Designing a minibinder for Elongin-B

The binder covers a surface of Elongin-B made of an exposed β-strand, the helix beside it and a few nearby loops. The binder's third strand pairs with that target strand, its second strand lies against the target helix, and its second helix rests on the other side of the paired strands. All structures and outcomes here come from computation, and none has been measured in the laboratory.

Target sequence: MDVFLMIRRQKTTIFTDAKENTTVAELKRMIEGILKVQPVDQRLYNQDNDVMEDDSTLQDYGVTVSTAKAQAPAQLGLTFRNEVGDFETLDMTPYSAPPDLPEVMKNQEASNGQEQVA

Starting binder: SSSEEELIEEVVRLIRSILDELRENYRENIGKEVEVEEGDITAKARAFIDEDDPDIENVRFIIAVDGDDVEEFIEKLRQ

Backbone model:
């Protein structure tokens, strides 16, 4: 069964699919193929921002067919090693909803709540 | 904003066309990279296959998109 991934780093977004038993090392090799950065210089983060270890599978980090669908892919973070040898800070805007609306504005959830997702 | 939305939709169309082409001719396109640039958005696509089990069902595609307005592009892809 396929899992669907959206992997983000800074201004870069990667879309791909894999399997629940795909290892993190395998995913890093796929990323190397498109971004040209060696796996040793990559660090992946799951949706809870846990660092994903090379020998573990996507399933071990909560990426499953039930959580990583084509319409709602699992969102992973990605950082690269810089020229000094340190990994960069994970730089992606949280995907959480905007701050809570004032109560007087929440009465429009039926009419434009979906339109406010942006 | 309207022209920005049209640009993103065009890039989405181009990426989908590239993926269809890669899938139809995947054996010739394994390891090849295709790149599309429109405005501030760059998109790349590449096909991968498990060399130990080379079957069309095991072909994977990866797309990398880079740009300042990628968040709107992502939202359109999710629709």
């Amino acid at each position: 069964m396929d899992v669907f991934l959206m992997i983000r780093r800074q201004k870069t977004t990667i879309f791909t699919d894999a399997k629940e038993n795909t290892t993190v090392a395998e995913l890093k090799r796929m990323i190397e193929g498109i971004l040209k950065v060696q796996p040793v210089d990559q660090r992946l983060y799951n949706q809870d921002n846990d660092v994903m270890e090379d020998d573990s599978t996507l399933q071990d980090y909560g990426v499953t067919v039930s959580t990583a669908k084509a319409q709602a892919p699992a969102q992973l973070g990605l950082t690269f090693r810089n020229e000094v040898g340190d990994f960069e800070t994970l730089d992606m805007t949280p995907y959480s909803a905007p701050p809570d609306l004032p109560e007087v504005m929440k009465n429009q959830e039926a009419s434009n709540g979906q339109e406010q997702v942006a | 904003s309207s022209s920005e939305e049209e640009l993103i939709e065009e890039v989405v169309r181009l990426i989908r066309s590239i993926l269809d082409e890669l899938r139809e001719n995947y054996r010739e396109n394994i390891g090849k990279e295709v790149e599309v640039e429109e405005g501030d958005i760059t998109a790349k696509a590449r096909a991968f296959i498990d060399e130990d089990d080379p079957d069309i069902e095991n072909v994977r595609f990866i797309i990398a998109v880079d740009g300042d307005d990628v968040e709107e592009f992502i939202e359109k892809l999710r629709q």

Edits are always made in the binder. Each variant is compared with the working design, the best one so far, which at first is the starting binder.

1. What do E33→K, I62→W and D66→E do together? Predicted affinity is far lower, and no reliable complex emerges. In the working design, E33 forms a salt bridge with target K36, I62 nestles among target I14, T16, M30 and I34, and D66 hydrogen-bonds to target T12. Charge reversal or an oversized tryptophan could be responsible, but the effects cannot be separated.

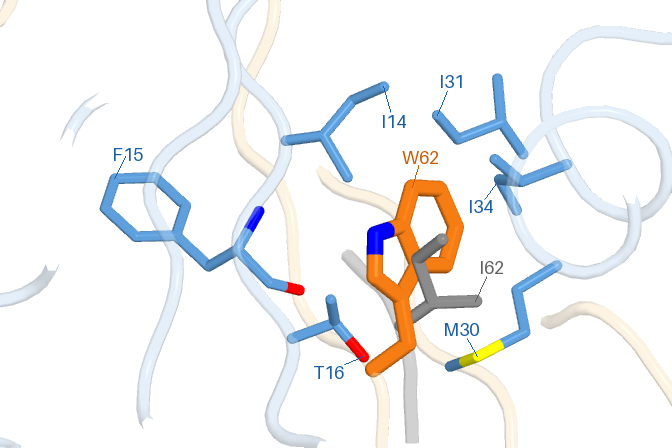
I62→W laid onto the earlier pose near target I14, T16, M30 and I34, with the old side chain gray, the new one orange and target residues blue. In every panel, a dashed line is a polar contact in that particular model; the text counts only contacts that most of the models share.

2. How does K44→R fare in the second strand? It is predicted to be harmless, with no real gain. Both long, positive side chains lie against target I34. Arginine adds a hydrogen bond to that residue's backbone, apparently to little effect, and K44 stays.

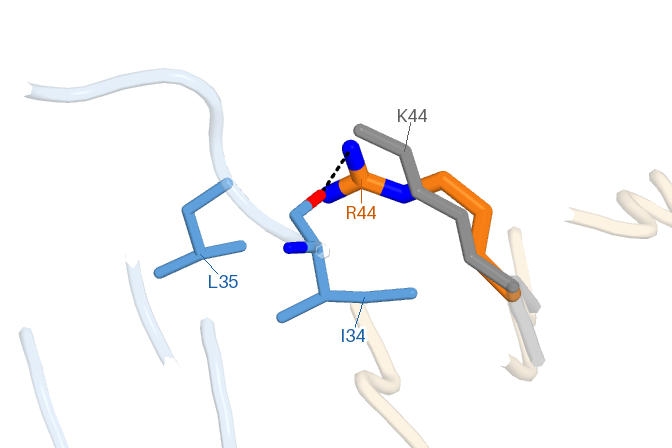
K44→R beside target I34 and L35.

3. What about R46→Q, on the same strand? Predicted affinity is about the same. Arginine lies on target G33 and hydrogen-bonds to its backbone, but also sits near the like charge of target K36. Glutamine only grazes target G33 and I34, so lost contact and relieved repulsion may cancel. R46 is retained.

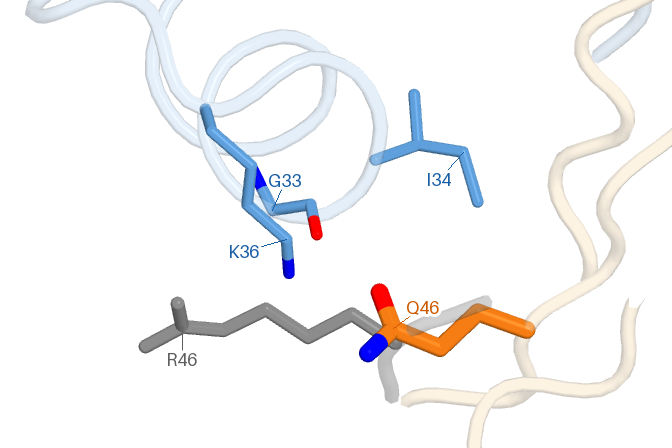
R46→Q with target G33, I34 and K36.

4. What follows from F61→L, A64→L and V65→A in the third strand? This is a much poorer predicted binder, with no dependable placement on the target. Originally, the backbones of F61 and V65 bond to target T16 and T13, while A64 touches target I34. Altered side chains may upset this close pairing, though no single edit can be blamed here.

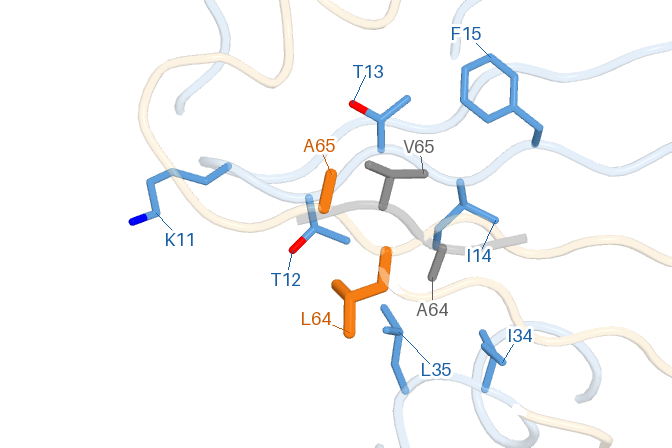
A64→L and V65→A laid onto the earlier pose, near target K11 to F15, I34 and L35.

5. What does G67→T do at the end of that strand? It is computed to be favorable and joins the working design. The backbone hydrogen bond to target K11 persists. Elsewhere, binder F73 gains contact with target F15, while binder I74 leaves target T13. Threonine suits strands better than flexible glycine does, so it may steady the pairing.

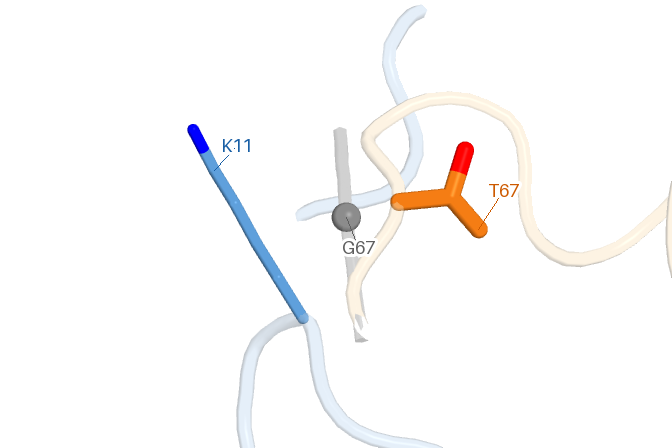
G67→T next to target K11.

6. How do E35→V, D40→N and V70→A perform together? They are computed to be neutral and are not kept. Positions 35 and 40 make no lasting target contact before or after. V70 rests on target Y95, whereas alanine only brushes target Y95 and T13, and binder F73 loses target F15. Opposing effects could be hidden in this result.

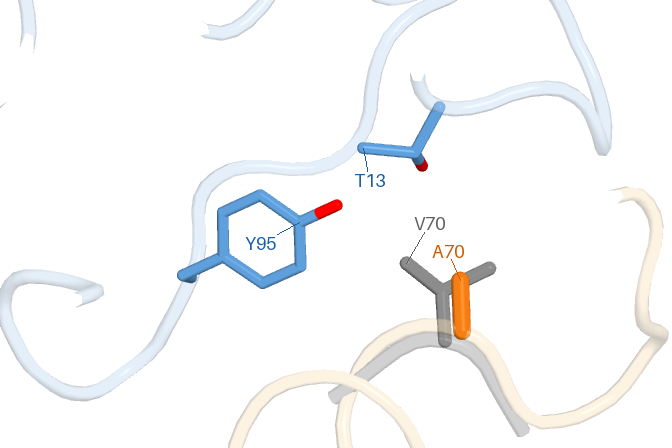
V70→A with target T13 and Y95.

7. What happens with D50→I, D52→M and A64→V? Predicted affinity is much lower, and the binder finds no convincing pose. The loop edits remove both D50's salt bridge with target K19 and D52's like-charge approach to target E26. Valine adds bulk where A64 meets target I34. Any of the three edits could contribute.

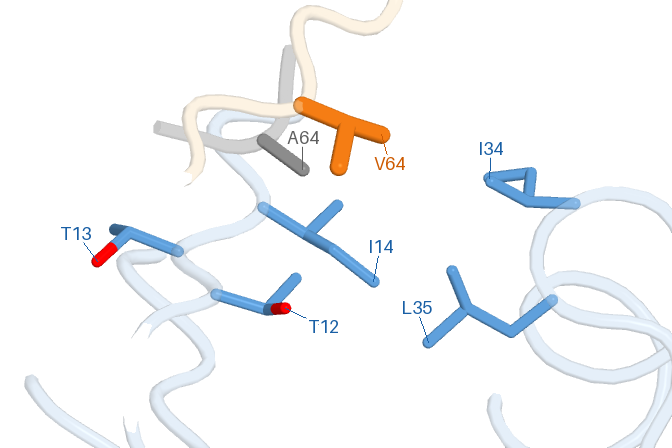
A64→V near target T12, T13, I14, I34 and L35.

8. What comes of E33→T, L77→F and R78→L? The variant is a far better predicted binder, and all three edits enter the working design. R78 only skims target Q71, but leucine settles on target F15 and P73, and F77 keeps L77's contact with F15. T33 gives up contact with target I34 and the salt bridge to target K36. The pose shifts, and binder E51 gains a salt bridge with target R29. Fuller nonpolar cover of F15 is a plausible reason, though this variant cannot divide the credit.

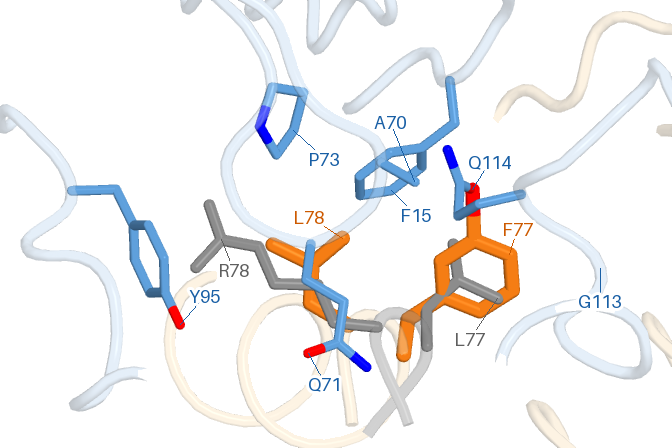
R78→L and L77→F near target F15, Q71 and P73.

9. What if L78→R restores arginine alone? The edit is predicted to be very harmful. Arginine leaves target F15 and P73, reaching instead to target D100 and the backbone of target P98. The pose moves, and binder E51 loses its bridge to target R29. This isolates leucine as important, probably because the two target rings suit a nonpolar partner.

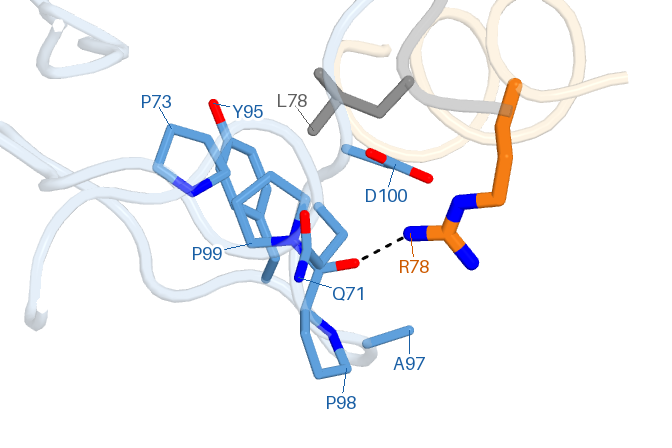
L78→R with target P73, P98, P99 and D100.

10. How does E35→V do by itself? Predicted affinity is higher, and the edit is carried forward. Neither side chain holds a contact with the target, so the contacts offer no explanation. Valine may stabilize the binder's first strand. The same edit belongs to the neutral variant 6, so its benefit may depend on context.

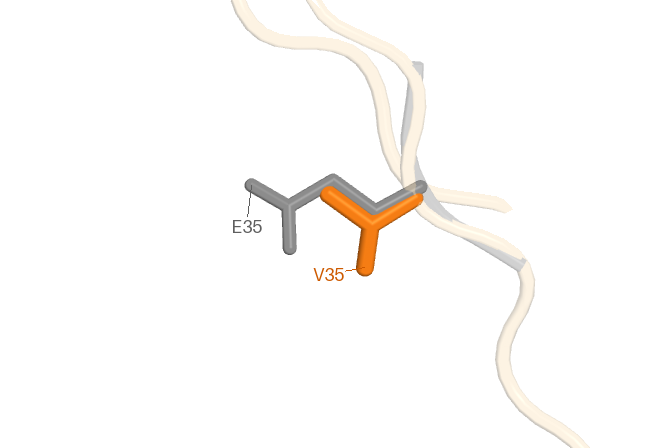
E35→V, with no target residue close enough to draw.

11. What is the effect of I74→L in the second helix? It is computed to be strongly unfavorable. Isoleucine touches target M6, R8, T13 and Y95. Leucine keeps only M6 of these and adds target F15, while binder F73 loses target T13. The two side chains are the same size, so the position of the branch seems to matter.

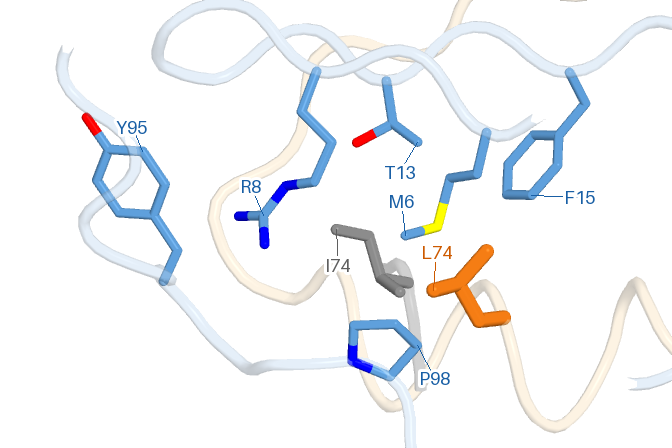
I74→L among target M6, R8, T13, F15 and Y95.

12. What do V70→A, F77→H and L78→F do to this helix? Predicted affinity drops sharply. The old residues cover target K11, F15 and P73, but none of the replacements holds a target contact. The pose shifts, and binder E51 parts from target R29. The edits appear to loosen the helix's grip, although their separate shares are unknown.

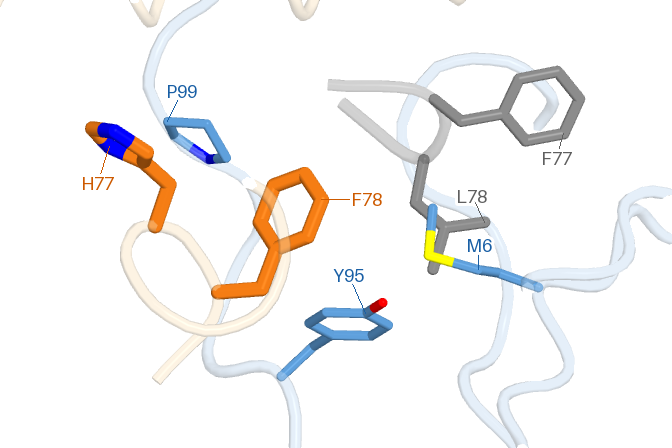
L78→F and F77→H with target M6, Y95 and P99.

13. How does A64→V fare alone? It makes a poorer predicted binder. Alanine touches only target I34, while valine also reaches target I14 and L35. However, binder E51 loses target R29 and binder F73 loses target T13. The extra bulk may nudge the partners out of their best fit.

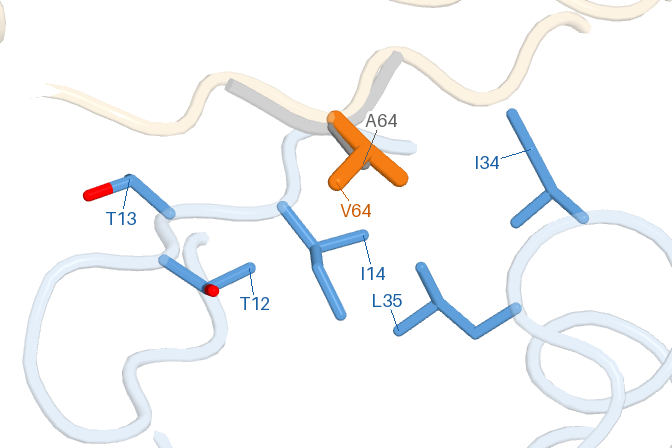
A64→V with target I14, I34 and L35.

14. What results from A45→S, F73→W and F77→Q? The combination is computed to be highly unfavorable. Position 45 just grazes target I34 either way. F73 covers target T13 and F15, and F77 also covers F15, but neither replacement stays in contact. In the shifted pose, binder I8 meets target M6 and Y95, and binder V11 meets target F15. Losing both phenylalanines is a likely cause, though neither edit is isolated.

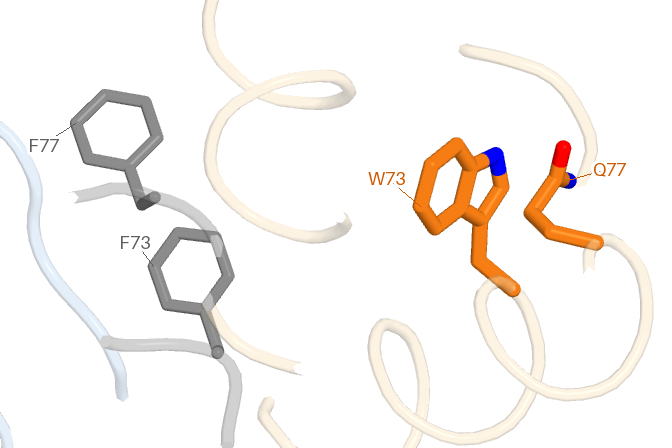
F73→W and F77→Q, with no target residue close enough to draw.

15. What does V70→E bring? Predicted affinity is far lower. Valine rests against target K11, while glutamate makes only glancing contact with target K11 and T13 and forms no salt bridge. Binder E51 also loses target R29. Since alanine is tolerated in variant 6, the added charge may matter more than the loss of valine.

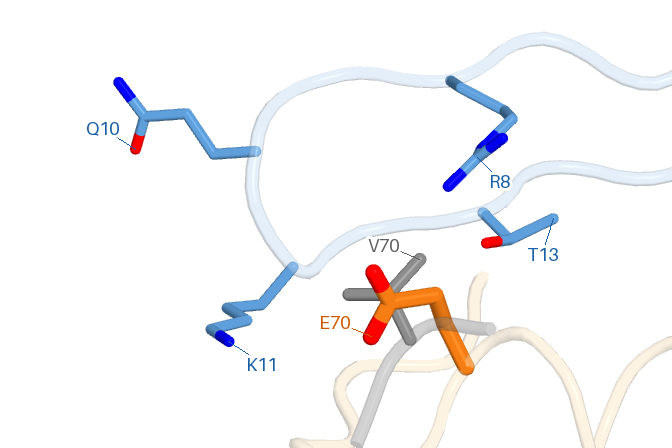
V70→E near target R8, Q10, K11 and T13.

16. And K44→E? It is predicted to be harmful. Glutamate still lies against target I34, and the only loss is binder F73's contact with target T13, so the contacts explain little. Arginine's tolerance here suggests a preference for positive charge, which would suit the end of the target helix.

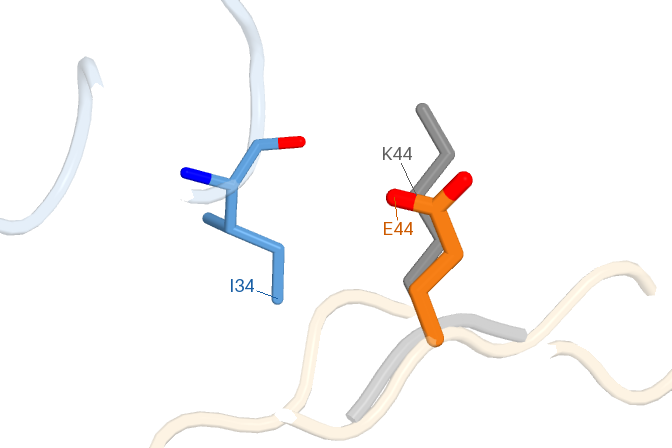
K44→E beside target I34.

17. How does the loop edit D50→L turn out? The variant is a much poorer predicted binder. Aspartate sits near the like charge of target E26, and leucine removes that pairing but finds no partner. The pose changes, with binder R46 leaving target I34 and binder E51 leaving target R29, while binder E4 bridges to target R8. Aspartate may help shape the loop that presents E51.

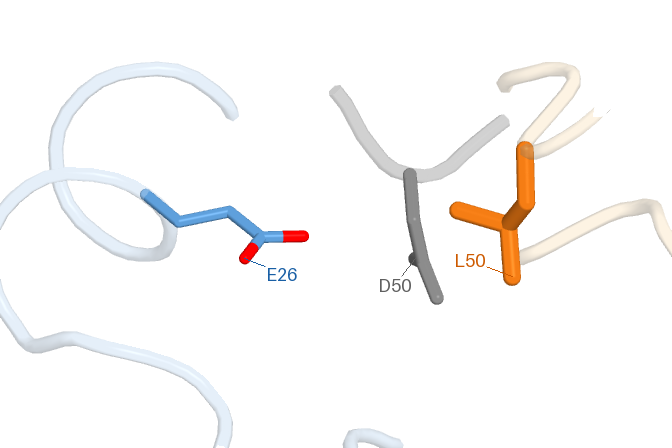
D50→L near target E26.

18. What do R60→H, E71→S and F77→I do? Together they are predicted to be very harmful. R60 forms salt bridges with target D2 and D17 and touches target A18, whereas histidine offers just a hydrogen bond to D17. S71 sits more closely on target Y95, and I77 still meets target F15, but the pose shifts and binder E51 loses target R29. The missing salt bridges may contribute, though the edits cannot be judged separately.

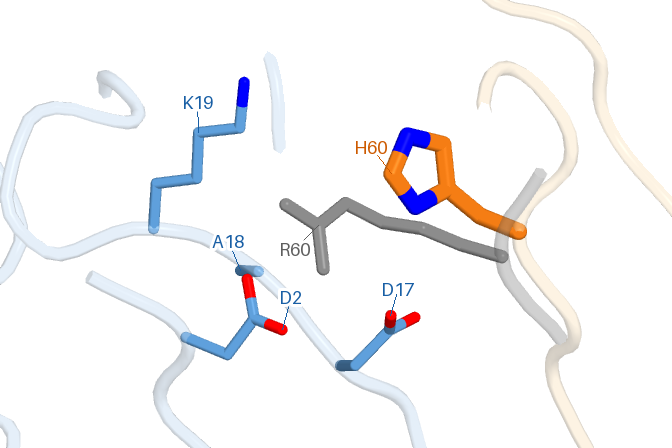
R60→H with target D2, D17, A18 and K19.

19. How does A64→L fare alone? Predicted affinity falls steeply, and no trustworthy pose remains. Alanine fits against target I34, where leucine probably lacks room. This agrees with the milder penalty for the smaller valine, and it could account for variant 4.

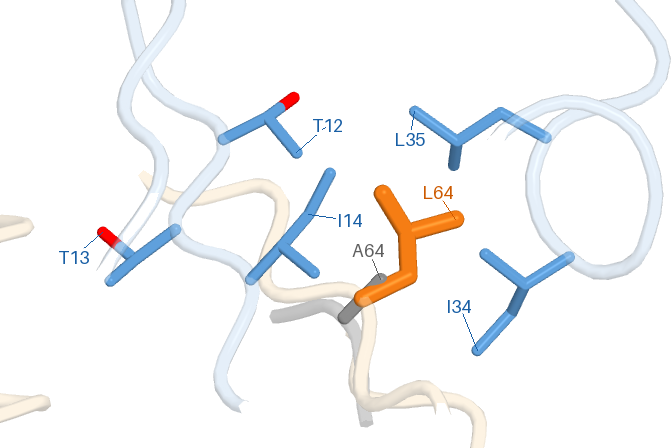
A64→L laid onto the earlier pose near target I14, I34 and L35.

The best design overall is variant 10, which carries E33→T, E35→V, G67→T, L77→F and R78→L. Its predicted affinity is far higher than that of the starting binder, and its interface is modelled with confidence.

Final binder: SSSEEELIEEVVRLIRSILDELRENYRENIGKTVVVEEGDITAKARAFIDEDDPDIENVRFIIAVDTDDVEEFIEKFLQ

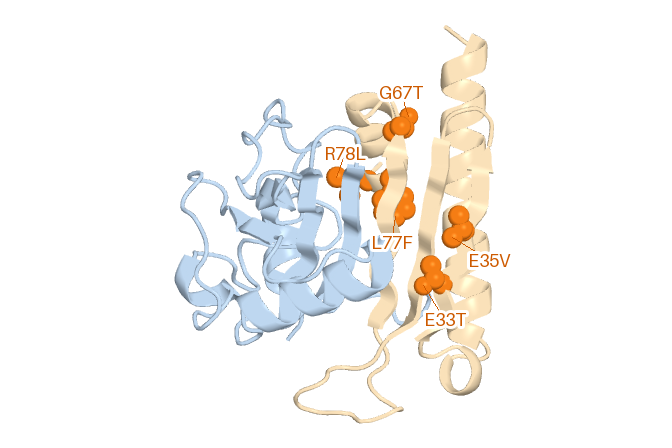
The whole final complex, with the target pale blue, the binder pale orange and side chains that differ from the start as orange spheres.

For this target, the predictions favor a binder strand, positions 61 to 67, paired along target K11 to T16. On one side, I62 fills the nonpolar patch of target I14, M30 and I34, and position 64 does best as a small alanine. Strand-forming residues are favored at 67 and, away from the interface, at 35.

On the other side, the predictions favor a nonpolar helix face. It has valine at 70 against target K11, isoleucine at 74 against target M6, R8, T13 and Y95, and leucine at 78 on target F15 and P73. F73 and F77 complete the cover of F15, though neither is tested alone.

Around the rim, the favored design has a positive residue at 44, aspartate at 50, and salt bridges from binder E51 to target R29, R60 to target D2 and D17, and D68 to target K11. The predictions argue against bulk at 64, glutamate at 44 or 70, arginine at 78, and leucine at 50 or 74.